# Editing an antibody against a cold shock protein

The target is a cold shock family protein from Pseudomonadota: MTLGQSASHDYESPLRAAERQGRMAMPNGTVKWFNTTKGYGFIAPEGGGKDVFVHISAVEQAGLTGLSDDQKVTFDLIEGRDGRQMAGNLKPE

The starting antibody Fv, numbered sequentially along each chain: VH: QVQLQQSGAELMKPGASVKISCKATGYTFTSDSIEWVKQRPGHGLEWIGEIVPYFGITNYNEKFKGKATFTADTSSNTAYMQLSSLTSEDSAVYYCARGDSSSRNHMDYWGQGTSVTVSS VL: DIKMTQSPSSMYASLGERVTITCKASQDISNELSWFQQKPGKSPKTLIYRASNLFDGVPSRFSGSGSGQDYSLTISSLEYEDMGIYYCLQDEKIPDTFGSGTKLEIK

Structure prediction before any mutation:
């Protein structure tokens, strides 16, 4: 189920990105922060590296209404439009 | 050093449109936001909205939907806000500020401000 | 919208005095509260983010505290350069909203 931002945004949902691109490995991570009214947040991947963008559509796809600071998750790195990486296939631990 | 350099003052006629630029140096548009703020004497500070340039995400204060439009050019590290159908109520100083996603410091560095004056 | 009630609207204080400015949110904002200082003719400068974190380069006499709906900015010993207008901001829920400001003047 794909949830875009408003029609005026250039966002590509994780579902559409996965259909277009192959999936990456499923790392573990810790939610750095997530804001439900802004519709996005970031996950700190286990073992370090750059924080991973997560859109509310990926959170809703996982059956969740939001994410909490320090929440443990597993996720796919999904390559979006223009090669930009984001979280998909979220699962709470 | 993070710096946000805004375009210069604008003197505009009612009904016109103006586009304000906010050029970032000292970092590259990746995951950070650019926040837009309006300041009029007697009205304090008002949040207009934000853009996350790298991901193309925008969020607008409902009060400014239809008035303000955010865009960004990641190749030039510059964000833009366009104000349309200008009236005297749009006369204000407009600021851009950076939202640092890493520390969740929502407006850590501010531009110098752009004065827009709409003559009657 | 979350209303930010900032108090006082203006105040006079003496050099070296401990100064406290408050913001009350109309609902819980989960410490998503920033404090800014603005001097005449200049852009705002960030002092505190997420209620209690001191931004880089801000003098240690500034501190933030609070939780839930009630937040405070404290200047432990007022210095002349601390004159200006102080604003709080919540960014927990769209639209982000500022307090109406506190003008701080030295007697």
């Amino acid at each position: 189920m794909t949830l875009g931002q408003s029609a005026s945004h250039d966002y590509e949902s994780p579902l559409r990105a996965a259909e277009r691109q192959g999936r990456m490995a499923m790392p573990n991570g810790t939610v750095k922060w997530f804001n439900t009214t802004k519709g996005y947040g970031f996950i700190a991947p286990e073992g370090g590296g750059k924080d991973v963008f997560v859109h509310i559509s990926a959170v809703e796809q996982a059956g969740l209404t939001g994410l909490s600071d320090d929440q443990k998750v597993t996720f796919d790195l999904i390559e979006g439009r223009d090669g930009r990486q984001m979280a998909g296939n979220l699962k709470p631990e | 050093q993070v710096q946000l350099q805004q375009s210069g003052a604008e003197l505009m006629k009612p009904g016109a449109s103006v586009k304000i630029s906010c050029k970032a140096t000292g970092y590259t548009f990746t995951s950070d936001s650019i926040e837009w703020v309006k300041q009029r004497p007697g009205h304090g500070l008002e949040w207009i909205g934000e853009i996350v340039p790298y991901f193309g995400i925008t969020n607008y204060n409902e009060k400014f939907k239809g008035k303000a439009t955010f865009t960004a050019d990641t190749s030039s590290n510059t964000a833009y806000m366009q104000l349309s159908s200008l009236t005297s109520e749009d006369s204000a100083v407009y600021y851009c500020a950076r939202g640092d996603s890493s520390s969740r410091n929502h407006m850590d560095y501010w531009g110098q401000g752009t004065s827009v004056t709409v003559s009657s | 919208d979350i209303k930010m009630t900032q108090s006082p609207s203006s105040m006079y204080a003496s050099l070296g005095e401990r100064v406290t400015i408050t913001c009350k949110a109309s609902q819980d904002i989960s410490n998503e509260l920033s404090w800014f200082q603005q001097k005449p003719g200049k852009s705002p400068k960030t002092l505190i983010y997420r209620a209690s974190n001191l931004f880089d380069g801000v003098p240690s006499r500034f501190s933030g505290s609070g939780s839930g709906q009630d937040y405070s900015l404290t200047i432990s010993s007022l210095e002349y350069e601390d004159m200006g207008i102080y604003y709080c901001l919540q960014d927990e829920k769209i639209p982000d909203t500022f307090g109406s400001g506190t003008k701080l003047e030295i007697k």

Every structure and every effect on binding here is a computed prediction, not a measurement.

## 1. Heavy F55->L, I57->G and S101->N

Heavy F55 rests on target F53, and heavy I57 on target Y11, Y40 and F53. Heavy S101 touches target F42 and makes a backbone hydrogen bond to W33. Would these edits change binding relative to the parent, the best design so far?

Yes, predicted binding is far weaker, so the starting design remains the parent. The mutant cannot be placed reliably on the target. Shrinking the side chains over the target's aromatic patch is a plausible cause.

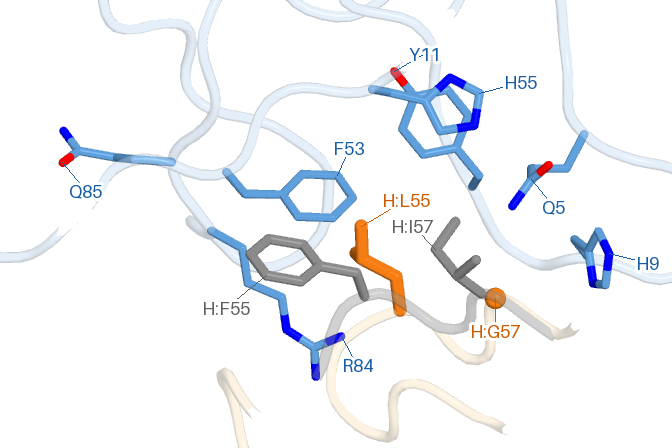
Heavy F55->L and I57->G near target Y11 and F53, with the mutant laid onto the parent's pose, old side chains gray, new ones orange and target residues blue. Each close-up shows one of several predicted models, with close polar atoms joined by dashes; the text counts only contacts that most of the models share.

## 2. Heavy F55->D, I57->L and T58->S

Heavy F55 and I57 cover target F53, while heavy T58 touches and hydrogen-bonds to target H9. Do these edits reduce binding?

Yes, predicted binding drops sharply, and the parent stays. Again no dependable pose emerges. Aspartate may be a poor partner for F53, since burying a charge against a nonpolar ring is costly.

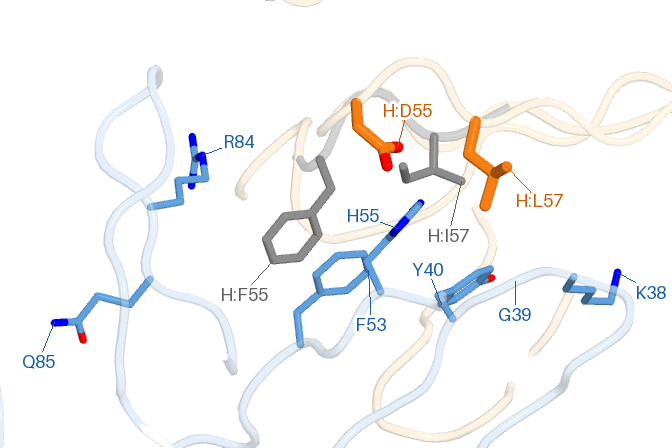
Heavy I57->L and F55->D beside target Y40 and F53.

## 3. Heavy F55->W and N59->V, light D96->T

Heavy F55 touches target F53. Heavy N59 lies against target K38 and hydrogen-bonds to its backbone, while light D96 forms a salt bridge with that lysine. What's the predicted effect on binding?

Negative, so the edits are dropped. The tryptophan also reaches target R84 and M86, but valine loses the hydrogen bond and threonine the salt bridge. The binder shifts, pairing light D91 with K38 while losing backbone bonds to target N35 and T37. The polar losses may outweigh the added packing.

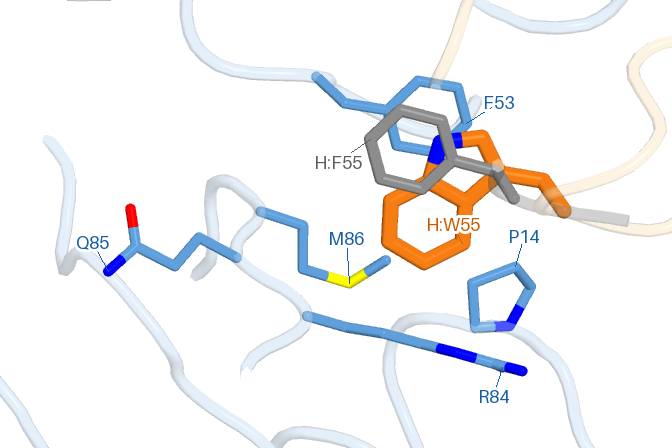
Heavy F55->W among target F53, R84 and M86.

## 4. Heavy T58->Y and S102->E

Heavy T58 hydrogen-bonds to target H9, and heavy S102 bonds to target K32 through backbone and side chain. Does the binder become less sticky?

No, it is predicted to be about equally sticky, and the parent is kept. The tyrosine finds no lasting partner, and the glutamate retains only the backbone bond. The lost side-chain bonds appear dispensable.

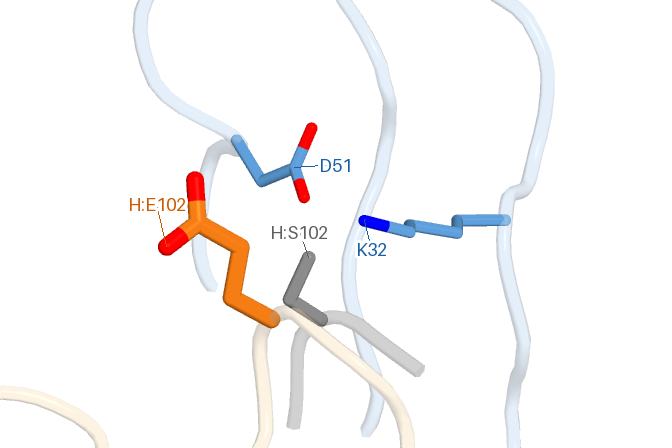
Heavy S102->E near target K32 and D51.

## 5. Heavy F55->Y and R104->N

Heavy F55 sits against target F53, and heavy R104 against target W33. Would this mutant bind any differently from the parent?

Yes, it is predicted to bind more strongly and becomes the new parent. Tyrosine keeps F53 and adds a hydrogen bond to the backbone of target Q85, while asparagine still touches W33. Light E32 also comes near the like-charged target D69. A ring with a hydroxyl may suit this spot where aromatic surface meets polar groups, though either edit could be responsible.

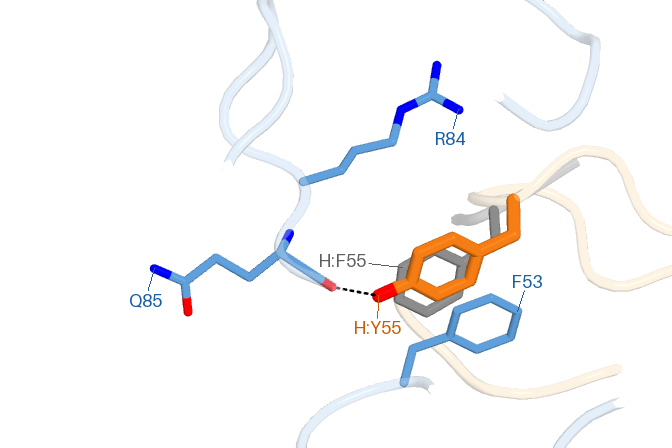
Heavy F55->Y with target F53, R84 and Q85.

## 6. Heavy V52->N and Y54->D, light K93->H

Heavy V52 contacts target Y40, heavy Y54 lies along target R84 with a backbone hydrogen bond, and light K93 touches target T37. Do these edits reduce binding?

Yes, modelled binding falls steeply, and the parent stands. Aspartate forms a salt bridge with R84, but the pose moves, the other new residues only graze their partners, and heavy Y55 loses its bond to target Q85. A new charge pair apparently cannot repay the loosened fit.

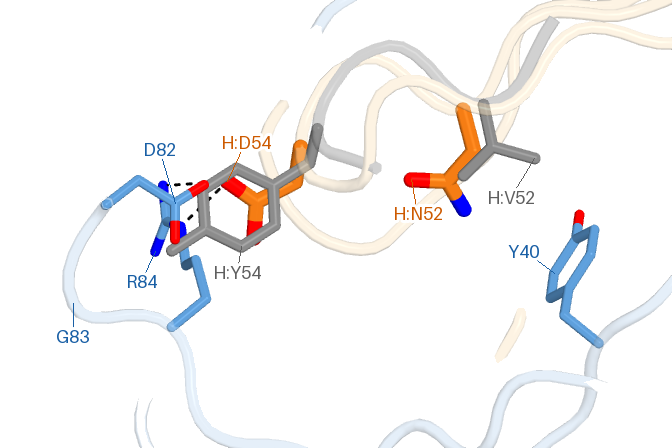
Heavy Y54->D and V52->N near target Y40, D82 and R84.

## 7. Heavy S102->W and N104->I, light I94->D

Heavy S102 has a backbone bond to target K32, and heavy N104 touches target W33. Light I94 nestles against target T37 and K38, with a backbone bond to T37. What is the predicted effect?

Negative, and strongly so, leaving the parent in place. The pose is too uncertain to read. A bulky tryptophan may crowd the heavy loop, or aspartate may spoil the light chain's nonpolar contact.

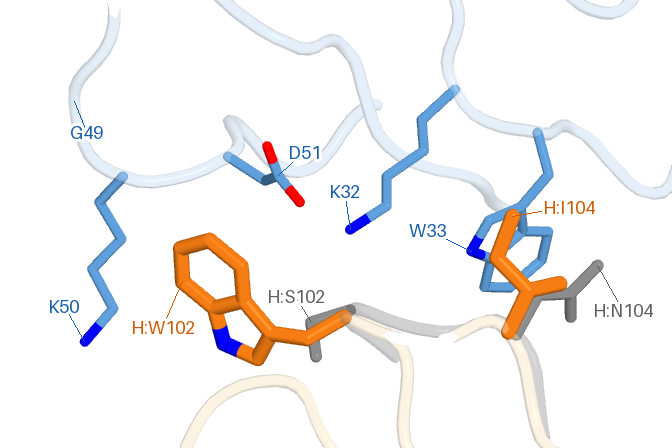
Heavy S102->W and N104->I near target K32, W33 and D51.

## 8. Heavy S33->T, light D91->N

Heavy S33 only brushes target Y40, and light D91 makes a backbone bond to target N35. Is this mutant less sticky?

Yes, it is predicted to be much less sticky and is discarded. The edited positions keep their contacts, but heavy I57 leaves target Y40 and light K93 leaves target T37. These changes do not readily explain so large a drop.

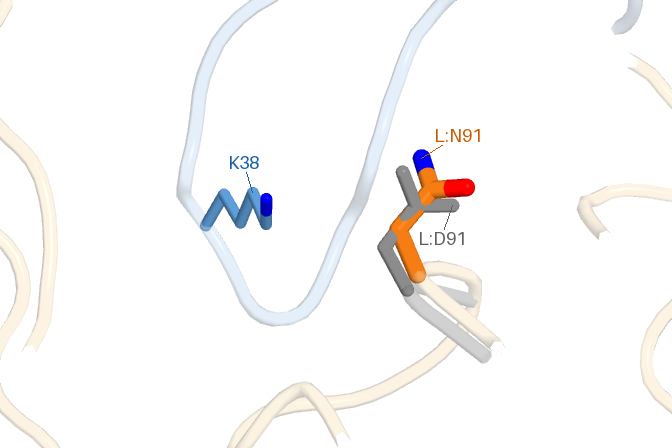
Light D91->N beside target K38.

## 9. Heavy Y55->W and I57->T, light K93->G

Heavy Y55 touches target F53 and bonds to the Q85 backbone. Heavy I57 spans target Y40 and F53, and light K93 meets target T37. Would binding differ from the parent's?

Yes, it is predicted to be far weaker, so nothing carries forward. Tryptophan spreads across target F53, R84, Q85 and M86 without the hydrogen bond. Threonine bonds to target Y11 but gives up F53, and light I94 loses its backbone bond to T37. Broader coverage seems not to replace these specific contacts.

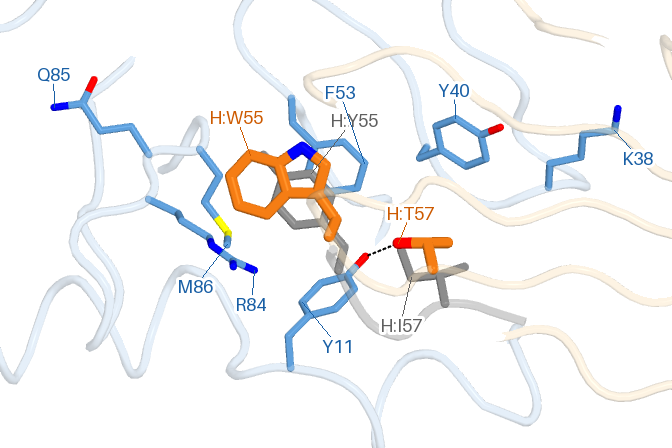
Heavy Y55->W and I57->T among target Y11, Y40, F53 and M86.

## 10. Heavy N104->P, light D96->S

Heavy N104 rests on target W33, and light D96 pairs with target K38. Do these edits reduce binding?

Yes, by a wide predicted margin, and the parent stays. Neither new residue holds on to the target, and the binder shifts, shedding light-chain contacts with target N35 and T37. Serine cannot balance the lysine's charge, and proline may distort the heavy loop.

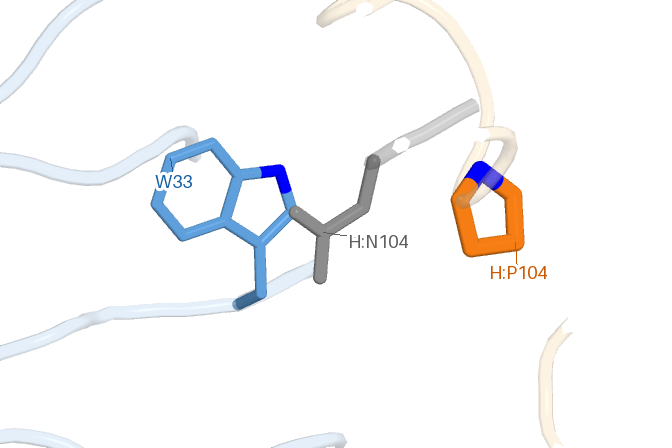
Heavy N104->P beside target W33.

## 11. Heavy S31->D and S101->F, light K93->N

Heavy S31 and S101 touch target F42, and the latter makes a backbone bond to target W33. Light K93 contacts target T37. What's the predicted effect?

Positive, and this mutant becomes the parent. In an adjusted pose, phenylalanine keeps the backbone bond and lies against target W33, Y40 and F42. Aspartate forms a salt bridge with target R84, while asparagine only skims T37. Filling the aromatic patch and pairing a charge at its edge could both contribute.

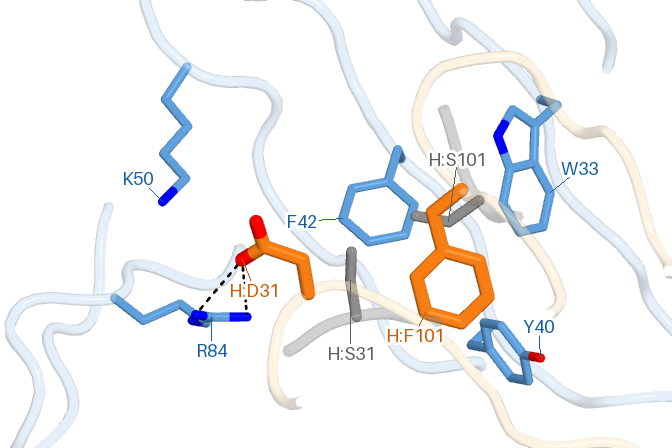
Heavy S101->F and S31->D with target W33, Y40, F42 and R84.

## 12. Heavy Y55->F and N59->L, light D96->H

Heavy Y55 now touches target F53, R84 and M86. Heavy N59 bonds to the backbone of target K38, and light D96 pairs with its charge. Does the binder become less sticky?

Yes, far less in the prediction, so the edits are dropped. Phenylalanine lets go of R84, and leucine and histidine merely touch K38. Heavy E50 also loses its salt bridge to that lysine, suggesting that the charge is left enclosed without adequate partners.

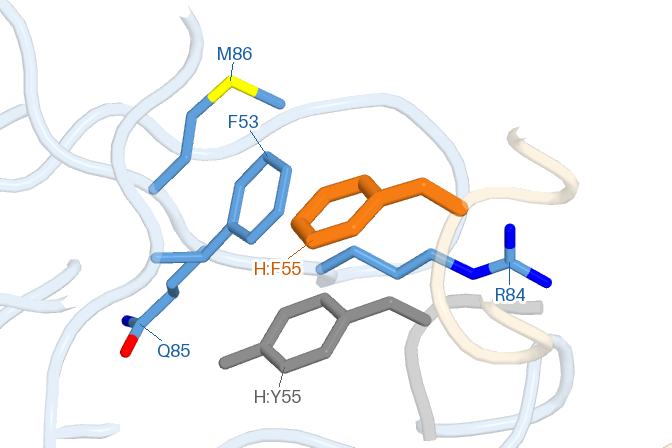
Heavy Y55->F near target F53, R84 and M86.

## 13. Heavy T58->I and F101->L, light D96->Y

Heavy T58 now has no stable contact, heavy F101 covers target W33, Y40 and F42, and light D96 pairs with target K38. Would this mutant bind any differently?

Yes, it is expected to bind more weakly, and the parent stands. Isoleucine stays unengaged, and leucine loses the packing against W33 but keeps the backbone bond. As the pose shifts, heavy N104 hydrogen-bonds to K38, but the lysine's salt bridges to light 96 and heavy E50 disappear. Neutral neighbors, including the new tyrosine, probably suit it less well than acids.

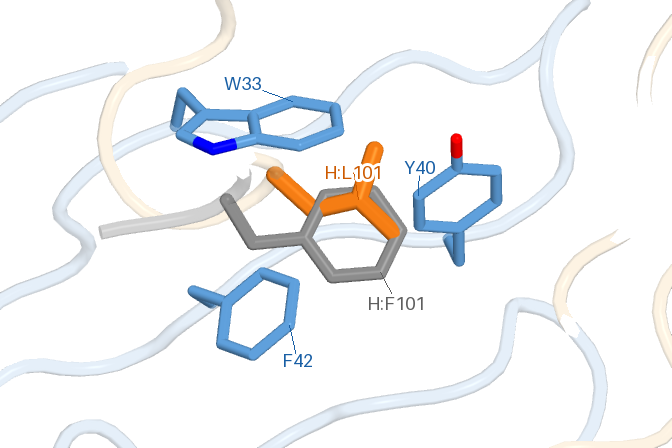
Heavy F101->L with target W33, Y40 and F42, the parent laid onto the mutant's pose.

## 14. Heavy N59->D, S102->T and N104->D

Heavy N59 bonds to the backbone of target K38, heavy S102 has a backbone bond to target K32, and heavy N104 touches target W33. Do these edits reduce binding?

Yes, predicted binding falls greatly, and the mutant is set aside. The contacts survive except for the hydrogen bond to K38. Aspartate lacks asparagine's hydrogen-bond donor, which may explain that loss, though hardly the full size of the drop.

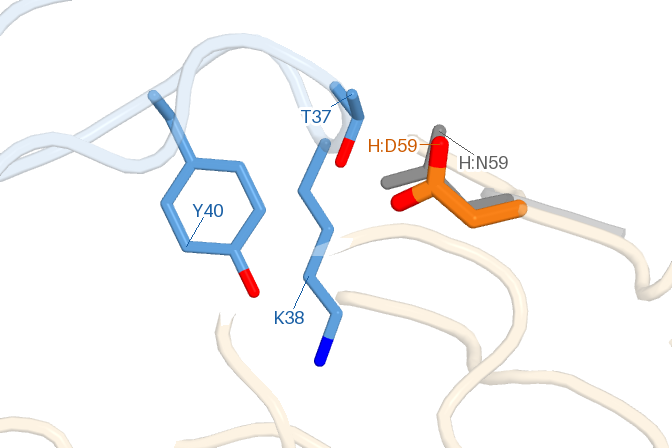
Heavy N59->D near target T37, K38 and Y40.

## 15. Heavy D31->E and I57->D, light I94->W

Heavy D31 pairs with target R84, heavy I57 covers target Y40 and F53, and light I94 holds target T37 and K38. What is the predicted effect?

Negative, by a large margin, so the parent remains. Glutamate trades R84 for a contact with target K50, aspartate leaves the aromatic patch, and tryptophan loses T37. The binder moves, and heavy E50 loses its bonds to K38 and Y40. Charge and bulk seem poor substitutes for these isoleucines.

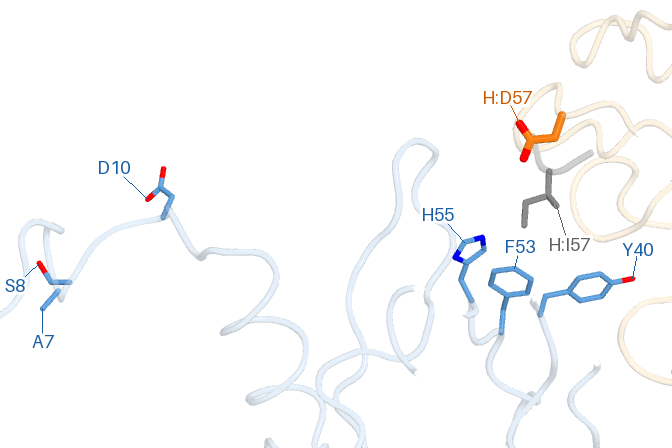
Heavy I57->D near target D10, Y40 and F53.

## 16. Heavy T30->S, Y54->G and S103->R

Heavy T30 hydrogen-bonds to target R84, heavy Y54 leans on target D82 and R84, and heavy S103 has no regular partner. Is this mutant less sticky?

No, it is predicted to be stickier and takes over as parent. Serine keeps a side-chain bond to R84, glycine scarcely reaches it, and the new arginine stays free. Heavy Y55 gains a hydrogen bond to R84. Removing the neighboring ring may let that pair settle together, but no edit is tested alone.

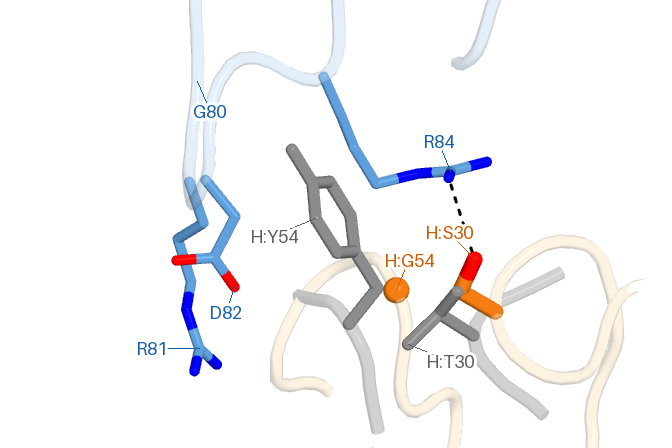
Heavy Y54->G and T30->S beside target D82 and R84.

## 17. Heavy Y55->M and F101->L

Heavy Y55 touches target F53 and R84, hydrogen-bonding to the latter, and heavy F101 covers target W33, Y40 and F42. Would replacing both rings change binding?

Yes, modelled binding is weaker, and the parent is kept. The new side chains touch the same residues, but R84 loses its hydrogen bonds to heavy 55 and S30, and heavy E50 stops packing against target K38. Flexible chains may also match the target's flat rings less closely.

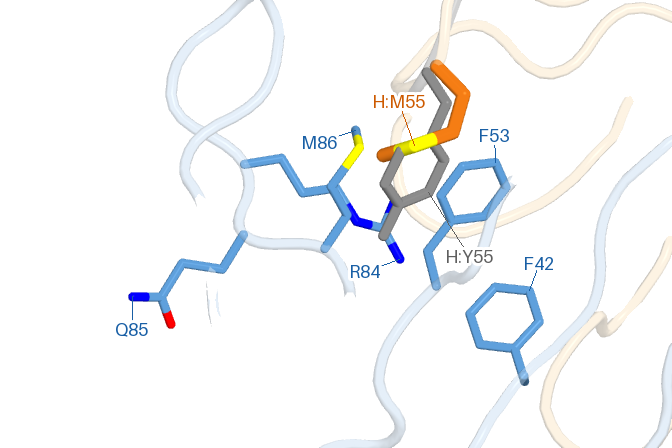
Heavy Y55->M with target F53 and R84.

## 18. Heavy Y55->L, light E92->D and I94->L

Heavy Y55 engages target F53 and R84, while light E92 and I94 make backbone bonds to target N35 and T37, respectively. Do these edits reduce binding?

Yes, predicted binding declines, so they are not kept. Light L94 preserves its contacts and heavy W47 now meets target K38, but light D92 loses the N35 bond. Heavy L55 touches target F53 and M86, and neither it nor heavy S30 bonds to R84. The missing hydrogen bonds are a likely cause.

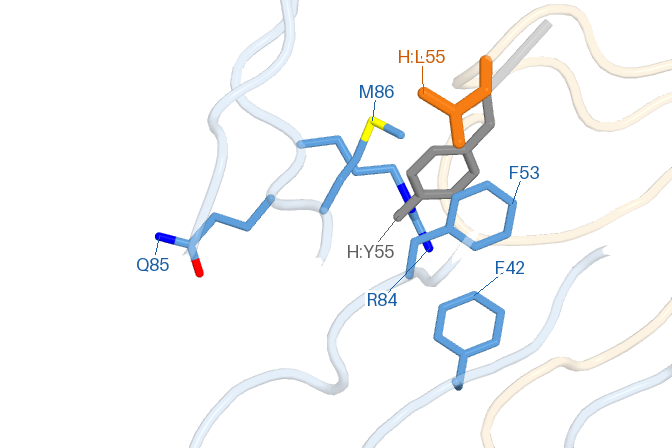
Heavy Y55->L near target F53, R84 and M86.

## What this target wants

The best design is mutant 16, predicted to bind far better than the start. It carries heavy T30->S, S31->D, Y54->G, F55->Y, S101->F, S103->R and R104->N, plus light K93->N.

Its sequence: VH: QVQLQQSGAELMKPGASVKISCKATGYTFSDDSIEWVKQRPGHGLEWIGEIVPGYGITNYNEKFKGKATFTADTSSNTAYMQLSSLTSEDSAVYYCARGDFSRNNHMDYWGQGTSVTVSS VL: DIKMTQSPSSMYASLGERVTITCKASQDISNELSWFQQKPGKSPKTLIYRASNLFDGVPSRFSGSGSGQDYSLTISSLEYEDMGIYYCLQDENIPDTFGSGTKLEIK

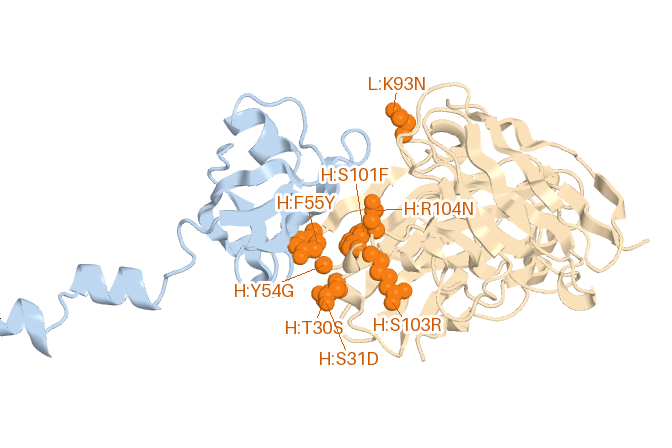
The final complex, with the target pale blue, the binder pale orange and side chains that differ from the start as orange spheres.

The predictions favor a nonpolar cover for the target's aromatic patch of W33, Y40, F42 and F53. That means phenylalanine at heavy 101, valine at heavy 52, isoleucine at heavy 57, and tyrosine at heavy 55, whose hydroxyl can also reach target R84.

Around the patch, they favor acids facing the target's bases: heavy E50 and light D96 at target K38, and heavy D31 at target K50 and R84. Small polar residues suit heavy 30, 59 and 104. Backbone bonds from heavy S102 and light D91, E92 and I94 secure target K32, N35 and T37, so loop shape probably matters too.

Because edits come in groups, individual preferences remain inferences. Still, the predictions argue against removing the acid at light 96, replacing heavy N59 or I57, giving up tyrosine at heavy 55, or putting charge or bulk at light 94.